# A nanobody against a DUF167 domain-containing protein

The target is a DUF167 domain-containing protein from the Parcubacteria group, or possibly one domain of it: MKEYRIKVLAEQKRESVERARDGRLLVSVNAKRVEGRANERARGLVAEFLSVPVCDVSIVRGHNLPTKTIRVRTA

The starting binder is a nanobody (VHH) of 116 residues: EVKLVESGGGLVQPGGSLRLSCAASGSSLVFSKMGWYRQTPGKQRDLVADIGALGTTNYGDSVKGRFTISRDNTKNTVYLQMNSLKPEDTAVYYCYGRAVFSRRYWGQGTQVTVSS

Backbone model:
Amino acid sequence: MKEYRIKVLAEQKRESVERARDGRLLVSVNAKRVEGRANERARGLVAEFLSVPVCDVSIVRGHNLPTKTIRVRTA
Amino acid sequence: EVKLVESGGGLVQPGGSLRLSCAASGSSLVFSKMGWYRQTPGKQRDLVADIGALGTTNYGDSVKGRFTISRDNTKNTVYLQMNSLKPEDTAVYYCYGRAVFSRRYWGQGTQVTVSS
């Protein structure tokens, strides 16, 4: 498994995956910052970026914070 | 505007080595896949190697065992170590990047010439 430090920016018009200067991934999503919607969209975008099923992408730390740790099951 | 910039091409003797580099400029965009294609005049571009964000590599049959692709995700840079070069490896080498939503980016190419 691999882990990634990410920062999720909710409620963005344009979705993207970018590199912050500190090495984290900046994951911009067009989802409201409510009820885990931003987290679910961030998982989806990370899954597309990594070319893995979304079920293999989980948030393991920072569920309620913009800065999160994502764990990815690798085959 | 995202631009992919290749470097490291040149003239080398058969059996020699070169290391190509490609860096994205003008953007902090991260690619889901980066790699190299090559083209000789009159032919289509052929895959040389690519590497995914998780490090999964894919090589063209003619370069397996001789070329090694790697990437530095923190710098959005891909490298191609080319060993045991042959005259048949002479081509223009193009850097390639694929972002999310299948957006594709190409470099302008760098010439590699393997000749005595």

The site of interest has two parts. One is a strand running from target Ser16 through Val17 and Glu18 to Arg19, entered by a loop bearing Arg14 and Glu15. The other is a helical surface carrying Arg41, Leu45, Glu48, Phe49 and Leu50, with Tyr4 and Ser51 nearby. Together they offer hydrophobic side chains, charges of both signs and backbone groups for hydrogen bonding.

All structures and binding outcomes here are computer predictions, not measurements. Residues are numbered sequentially along each chain, without an antibody numbering scheme. Every change is in the nanobody, and each mutant is built on and compared with the current lead, the best design so far. At first this is the starting sequence, which has no reliable placement on the target.

## The CDR loops

The first mutant, Val30→Tyr in CDR1, is predicted to weaken binding. A compact branched side chain gives way to a large phenolic ring. Neither version can be positioned with confidence, so no particular contact explains the loss.

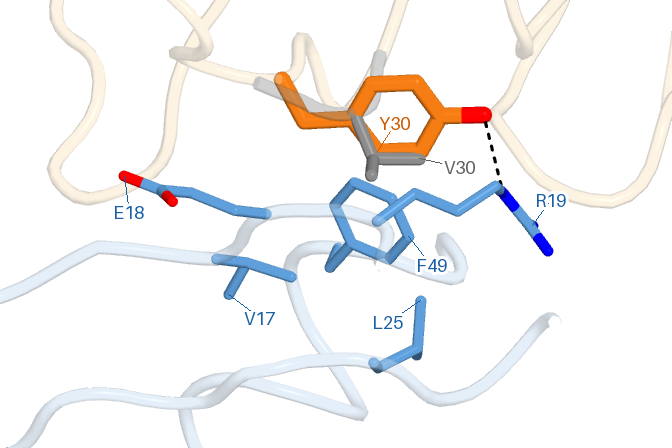
Val30→Tyr near target Val17, Glu18, Arg19 and Phe49, with the old side chain gray, the new one orange and target residues blue. The close-ups each come from a single predicted structure, whose polar contacts are dashed; the text counts only contacts that most of the models share.

Combining Phe31→Leu in CDR1, Ala53→Leu in CDR2 and Val100→Phe in CDR3 is expected to reduce affinity. The changes redistribute hydrophobic bulk among the loops, but the binding mode stays uncertain and their effects cannot be separated.

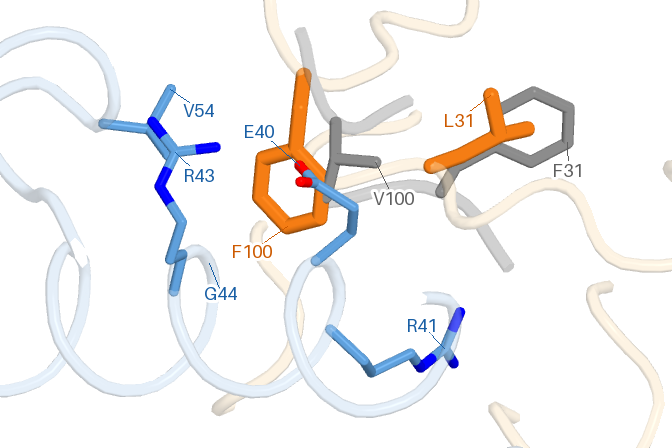
Val100→Phe and Phe31→Leu near target Glu40, Arg41, Arg43 and Val54, with the earlier binder laid onto the mutant's pose.

Ser32→Tyr in CDR1 is likewise predicted to weaken binding. The hydroxyl now sits at the end of an aromatic ring, which needs much more room. Without a dependable complex the cause is unknown, and the starting sequence remains the current lead.

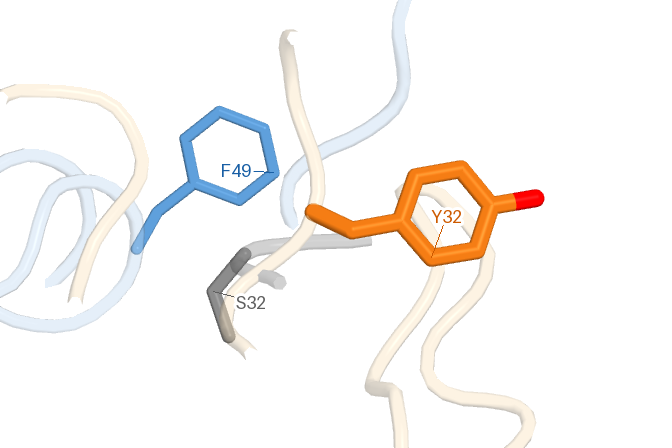
Ser32→Tyr beside target Phe49.

Phe101→Asn in CDR3 is expected to enhance affinity greatly. A defined binding mode emerges, in which the asparagine hydrogen-bonds to target Glu15 and Arg41 and makes a backbone hydrogen bond with Glu48. An amide both donates and accepts hydrogen bonds, so it can serve an acidic and a basic partner at once. Phenylalanine offers neither function and is probably ill suited to so polar a setting. This mutant becomes the current lead.

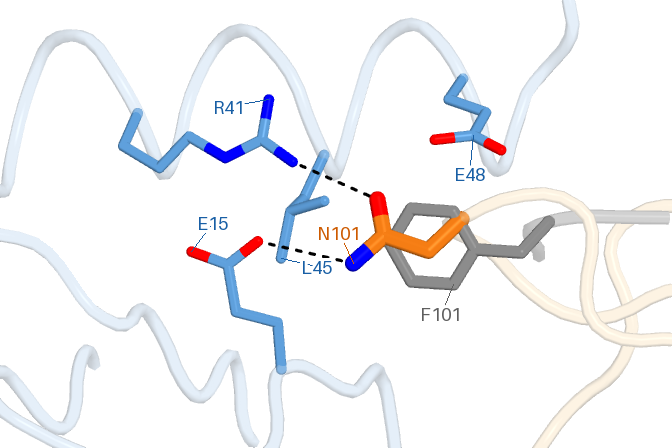
Phe101→Asn among target Glu15, Arg41, Leu45 and Glu48.

## The strand and the helical patch

Ser28→Thr in CDR1 leaves predicted affinity essentially unchanged. Both residues hydrogen-bond to target Glu18 and pair backbone to backbone with Arg19, as expected when the hydroxyl is preserved and only a methyl group is added. Binder Val30 gains a contact with Arg19, to no evident benefit, and the change is not retained.

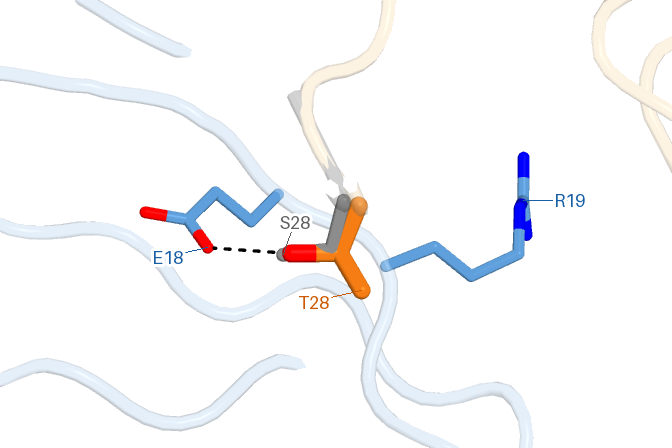
Ser28→Thr alongside target Glu18 and Arg19.

Together, Leu54→Ile in CDR2 and Arg103→His in CDR3 are predicted to weaken binding sharply. Leu54 rests against target Leu50, whereas isoleucine, branched closer to the backbone, only grazes Leu50 and Tyr4. Arg103 lies against target Arg14 despite their like charges, and the shorter histidine finds no lasting partner. Binder Val30 also trades its packing with Val17 for Arg19. Lost packing may outweigh any relief of charge repulsion, although either change could be responsible.

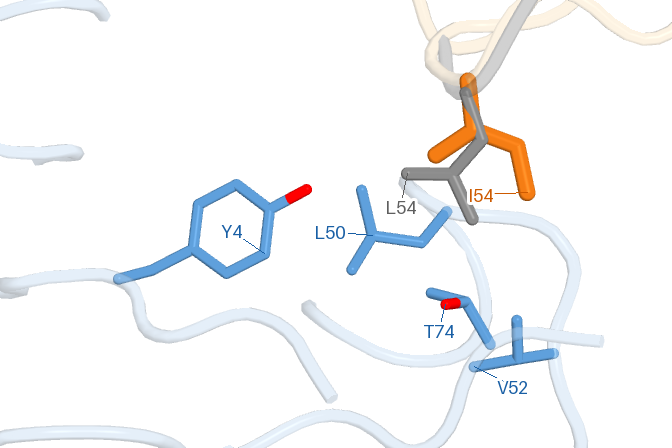
Leu54→Ile near target Tyr4, Leu50, Val52 and Thr74.

Val30→Ala in CDR1 with Ala53→Val in CDR2 is expected to enhance affinity. Ala30 preserves valine's main-chain hydrogen bond with target Val17 and its contacts with Val17, Glu18 and Phe49. Val53 meets Phe49 and Leu50 just as alanine does, and framework Asn73 gains a backbone hydrogen bond with target Arg19.

Since the changed residues keep their partners, the gain may come from a subtler fit: less bulk could let CDR1 settle against the strand, while more could cover the hydrophobic helical patch better. Neither change is tested alone, and both pass into the current lead.

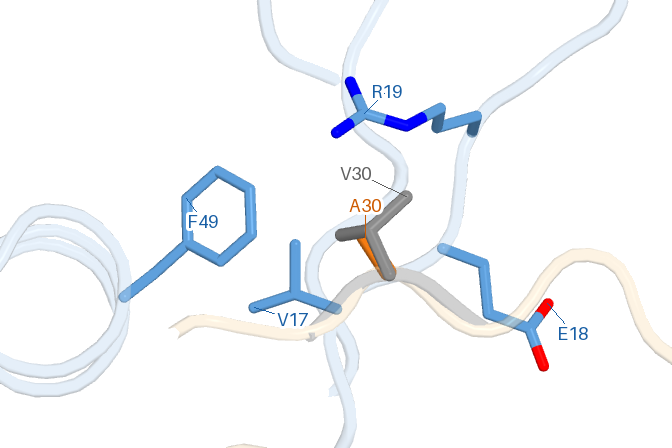
Val30→Ala beside target Val17, Glu18, Arg19 and Phe49.

A large reduction in affinity is expected from Leu29→Ile in CDR1. Leu29 only brushes target Ser16, Val17 and Glu18, yet with its isomer the nanobody can no longer be placed reliably. Such light contacts do not explain the result. Residue 29 lies between the residues that pair with the target's backbone, so leucine may help hold the loop in the shape that pairing requires.

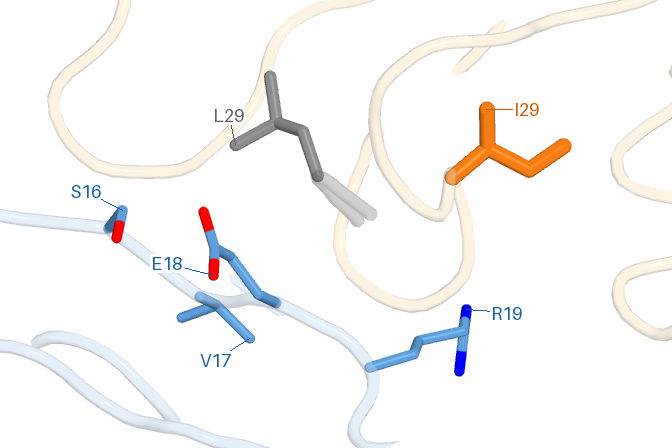
Leu29→Ile near target Ser16 through Arg19, with the mutant laid onto the earlier design's pose.

The CDR3 changes Val100→Lys and Asn101→Asp are predicted to weaken binding severely. In the current lead, Val100 nestles among target Ser16, Val17, Leu45, Glu48 and Phe49, bridging strand and helix, while Asn101 bonds to Glu15, Arg41 and Glu48. The mutant has no dependable binding mode. Lysine would bring a charge into a largely hydrophobic recess, and aspartate would replace a hydrogen-bond donor with a negative charge near the glutamates. Either could account for the loss.

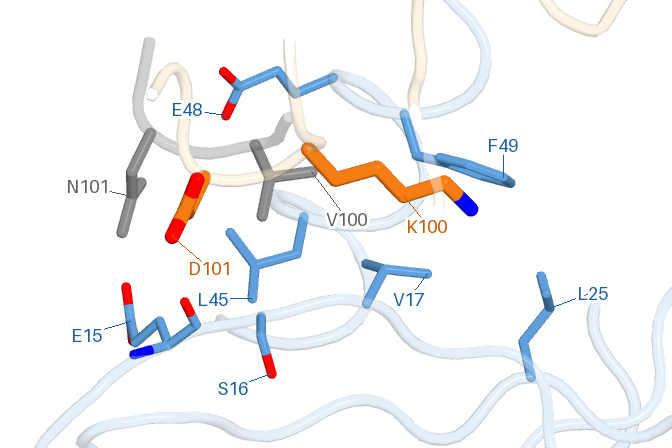
Val100→Lys and Asn101→Asp near target Glu15, Val17, Leu45, Glu48 and Phe49, with the mutant laid onto the earlier design's pose.

Pairing Ala30→Trp in CDR1 with Ser102→His in CDR3 is expected to reduce affinity. Trp30 keeps the main-chain bond to target Val17, but now lies against Arg19 and Phe49 and no longer against Val17 and Glu18. The bond from binder Asn73 to Arg19 disappears. His102 retains serine's backbone hydrogen bond with Glu48, so suspicion falls mainly on the bulky indole, though its effect is not isolated.

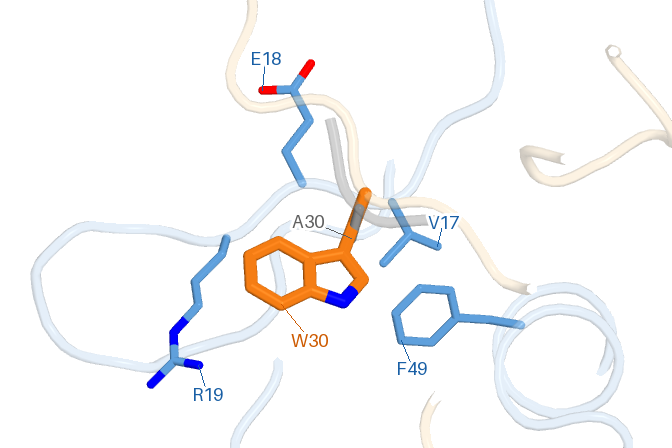
Ala30→Trp beside target Val17, Glu18, Arg19 and Phe49.

## The edges of the interface

Ser28→Thr and Lys33→Ile in CDR1, joined by Arg104→Lys in CDR3, are predicted to strengthen binding. Thr28 keeps the backbone pairing with target Arg19 but this time lacks the hydrogen bond to Glu18. Ile33 lightly touches Ser51, where lysine has no persistent contact, and residue 104 stays free of the target in both forms. Next door, binder Tyr105 gains a hydrogen bond to target Arg14.

Ser28→Thr is neutral on its own in the earlier design, which hints that the other changes matter, perhaps by adjusting the loops. The contacts cannot assign the credit, and all three changes enter the current lead.

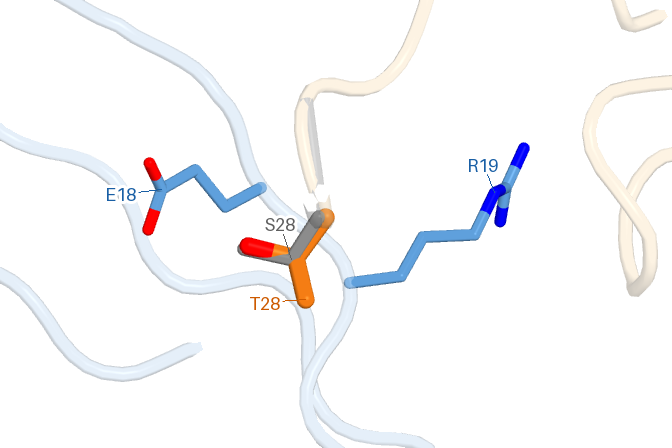
Ser28→Thr, as part of the triple mutant, alongside target Glu18 and Arg19.

## CDR3 and CDR1 across the site

With Ser102→Pro in CDR3, affinity is expected to fall steeply. The backbone hydrogen bond with target Glu48 gives way to a glancing contact, and binder Val100 loses its packing against Ser16, Leu45 and Glu48. A new bond from Asn101 to the backbone of Glu15 does not compensate. Proline has no backbone NH and restricts the chain's geometry, so it probably both removes a donor and distorts the loop. Histidine, which has that NH, keeps the bond at this position.

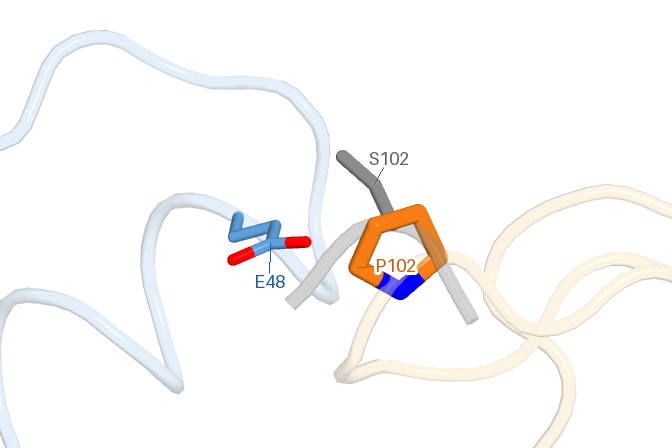
Ser102→Pro next to target Glu48.

Val100→His with Arg103→Trp, both in CDR3, is predicted to weaken binding greatly. The current lead has Val100 seated between strand and helix and Arg103 against target Arg14, whereas the mutant's position is uncertain. Histidine may be too broad and polar for valine's recess, and a rigid indole may not reproduce the contact of a flexible arginine. Their contributions remain unresolved.

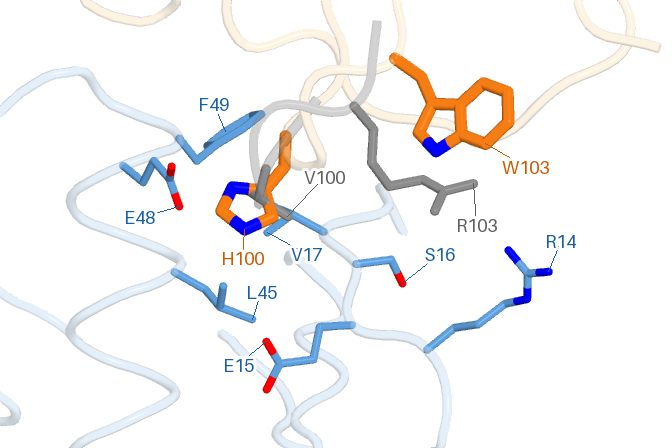
Val100→His and Arg103→Trp near target Arg14 through Val17, Leu45, Glu48 and Phe49.

Leu29→Phe in CDR1 with Tyr105→Lys in CDR3 is expected to reduce affinity substantially. Phe29 gives up leucine's light contacts with the strand, and Lys105 loses tyrosine's hydrogen bond to target Arg14, a residue that would tend to repel it. The effects spread: binder Ala30 loses both its main-chain bond and its packing with Val17, and Asn101 loses its bond to Glu15. This pattern suggests that the nanobody pulls away from the start of the strand.

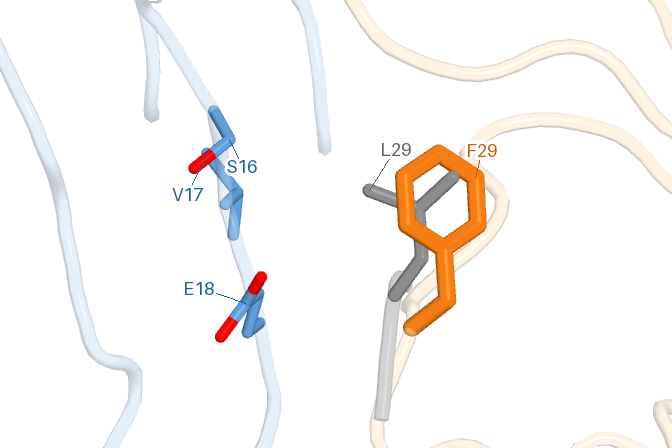
Leu29→Phe, from the mutant also carrying Tyr105→Lys, near target Ser16, Val17 and Glu18.

When Leu29→Phe is paired instead with Ile33→Leu, also in CDR1, binding is again predicted to weaken sharply. Phe29 makes no lasting contact, and Leu33 loses the slight touch with target Ser51. These losses seem too small to explain the outcome. Still, every mutant that replaces Leu29 fares much worse, consistent with a role for leucine in shaping the loop.

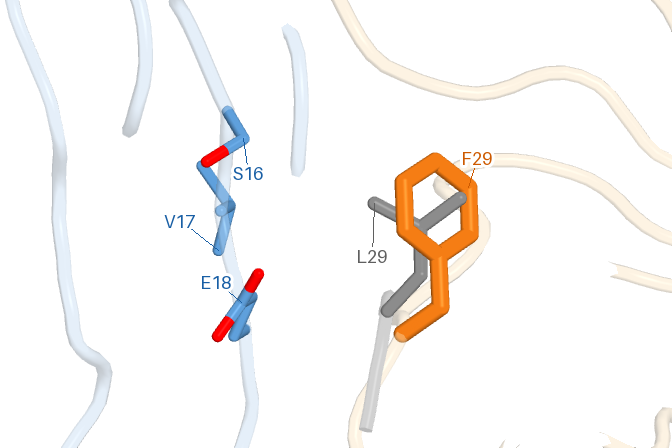
Leu29→Phe, from the mutant also carrying Ile33→Leu, near target Ser16, Val17 and Glu18.

Ser32→Met in CDR1 together with Asn101→Arg in CDR3 is expected to reduce affinity greatly. In the current lead, Ser32 sits against target Phe49 and Asn101 links Glu15, Arg41 and Glu48, but the mutant cannot be placed with confidence. Methionine may crowd Phe49. Arginine could in principle pair with the glutamates, but it is much longer than asparagine and would bring positive charge close to Arg41. Neither explanation is tested separately.

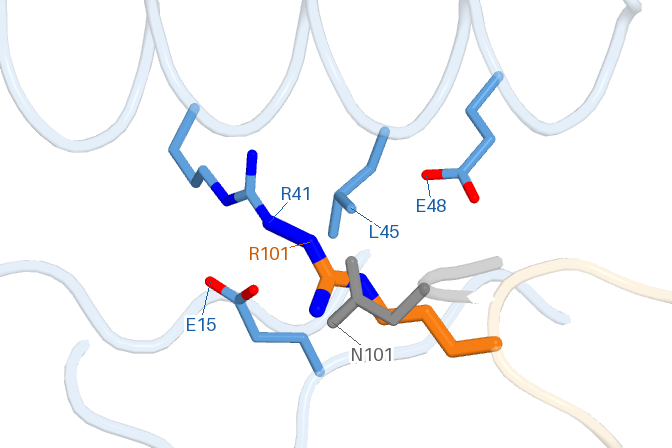
Asn101→Arg near target Glu15, Arg41, Leu45 and Glu48, with the side chains shown in close-up.

## The interface as a whole

The best design overall carries Ser28→Thr, Val30→Ala, Lys33→Ile, Ala53→Val, Phe101→Asn and Arg104→Lys: EVKLVESGGGLVQPGGSLRLSCAASGSTLAFSIMGWYRQTPGKQRDLVADIGVLGTTNYGDSVKGRFTISRDNTKNTVYLQMNSLKPEDTAVYYCYGRAVNSRKYWGQGTQVTVSS

It is predicted to bind far more strongly than the starting nanobody, although confidence in the modelled interface is only moderate.

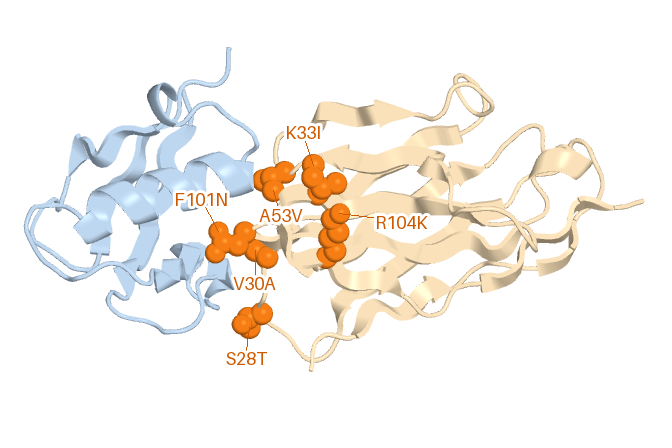
The final complex, with the target pale blue, the binder pale orange and side chains that differ from the start as orange spheres.

The predictions favor a CDR3 that joins the target's strand to its helix. Binder position 101 has the clearest support, for a small neutral amide between target Glu15 and Arg41. Beside it, a compact hydrophobic valine at 100 fits against Val17, Leu45 and Phe49, and position 102 appears to need a backbone able to bond with Glu48. Arg103 and Tyr105 engage Arg14, though neither is tested alone.

In CDR1, the favored arrangement pairs the backbones of residues 28 and 30 with target Arg19 and Val17. It has serine or threonine at 28, leucine at 29, and small side chains at 30 and 32 against Phe49. Aliphatic Val53 and Leu54 in CDR2 cover the Phe49 and Leu50 patch, while framework Asn73 bonds to Arg19.

The predictions argue against replacing Leu29, even with its isomer, against proline at 102, and against aromatic rings at 30, 32 or 101. With less certainty, because the changes come in combination, they also disfavor charged residues at 101 and charged or aromatic residues at 100.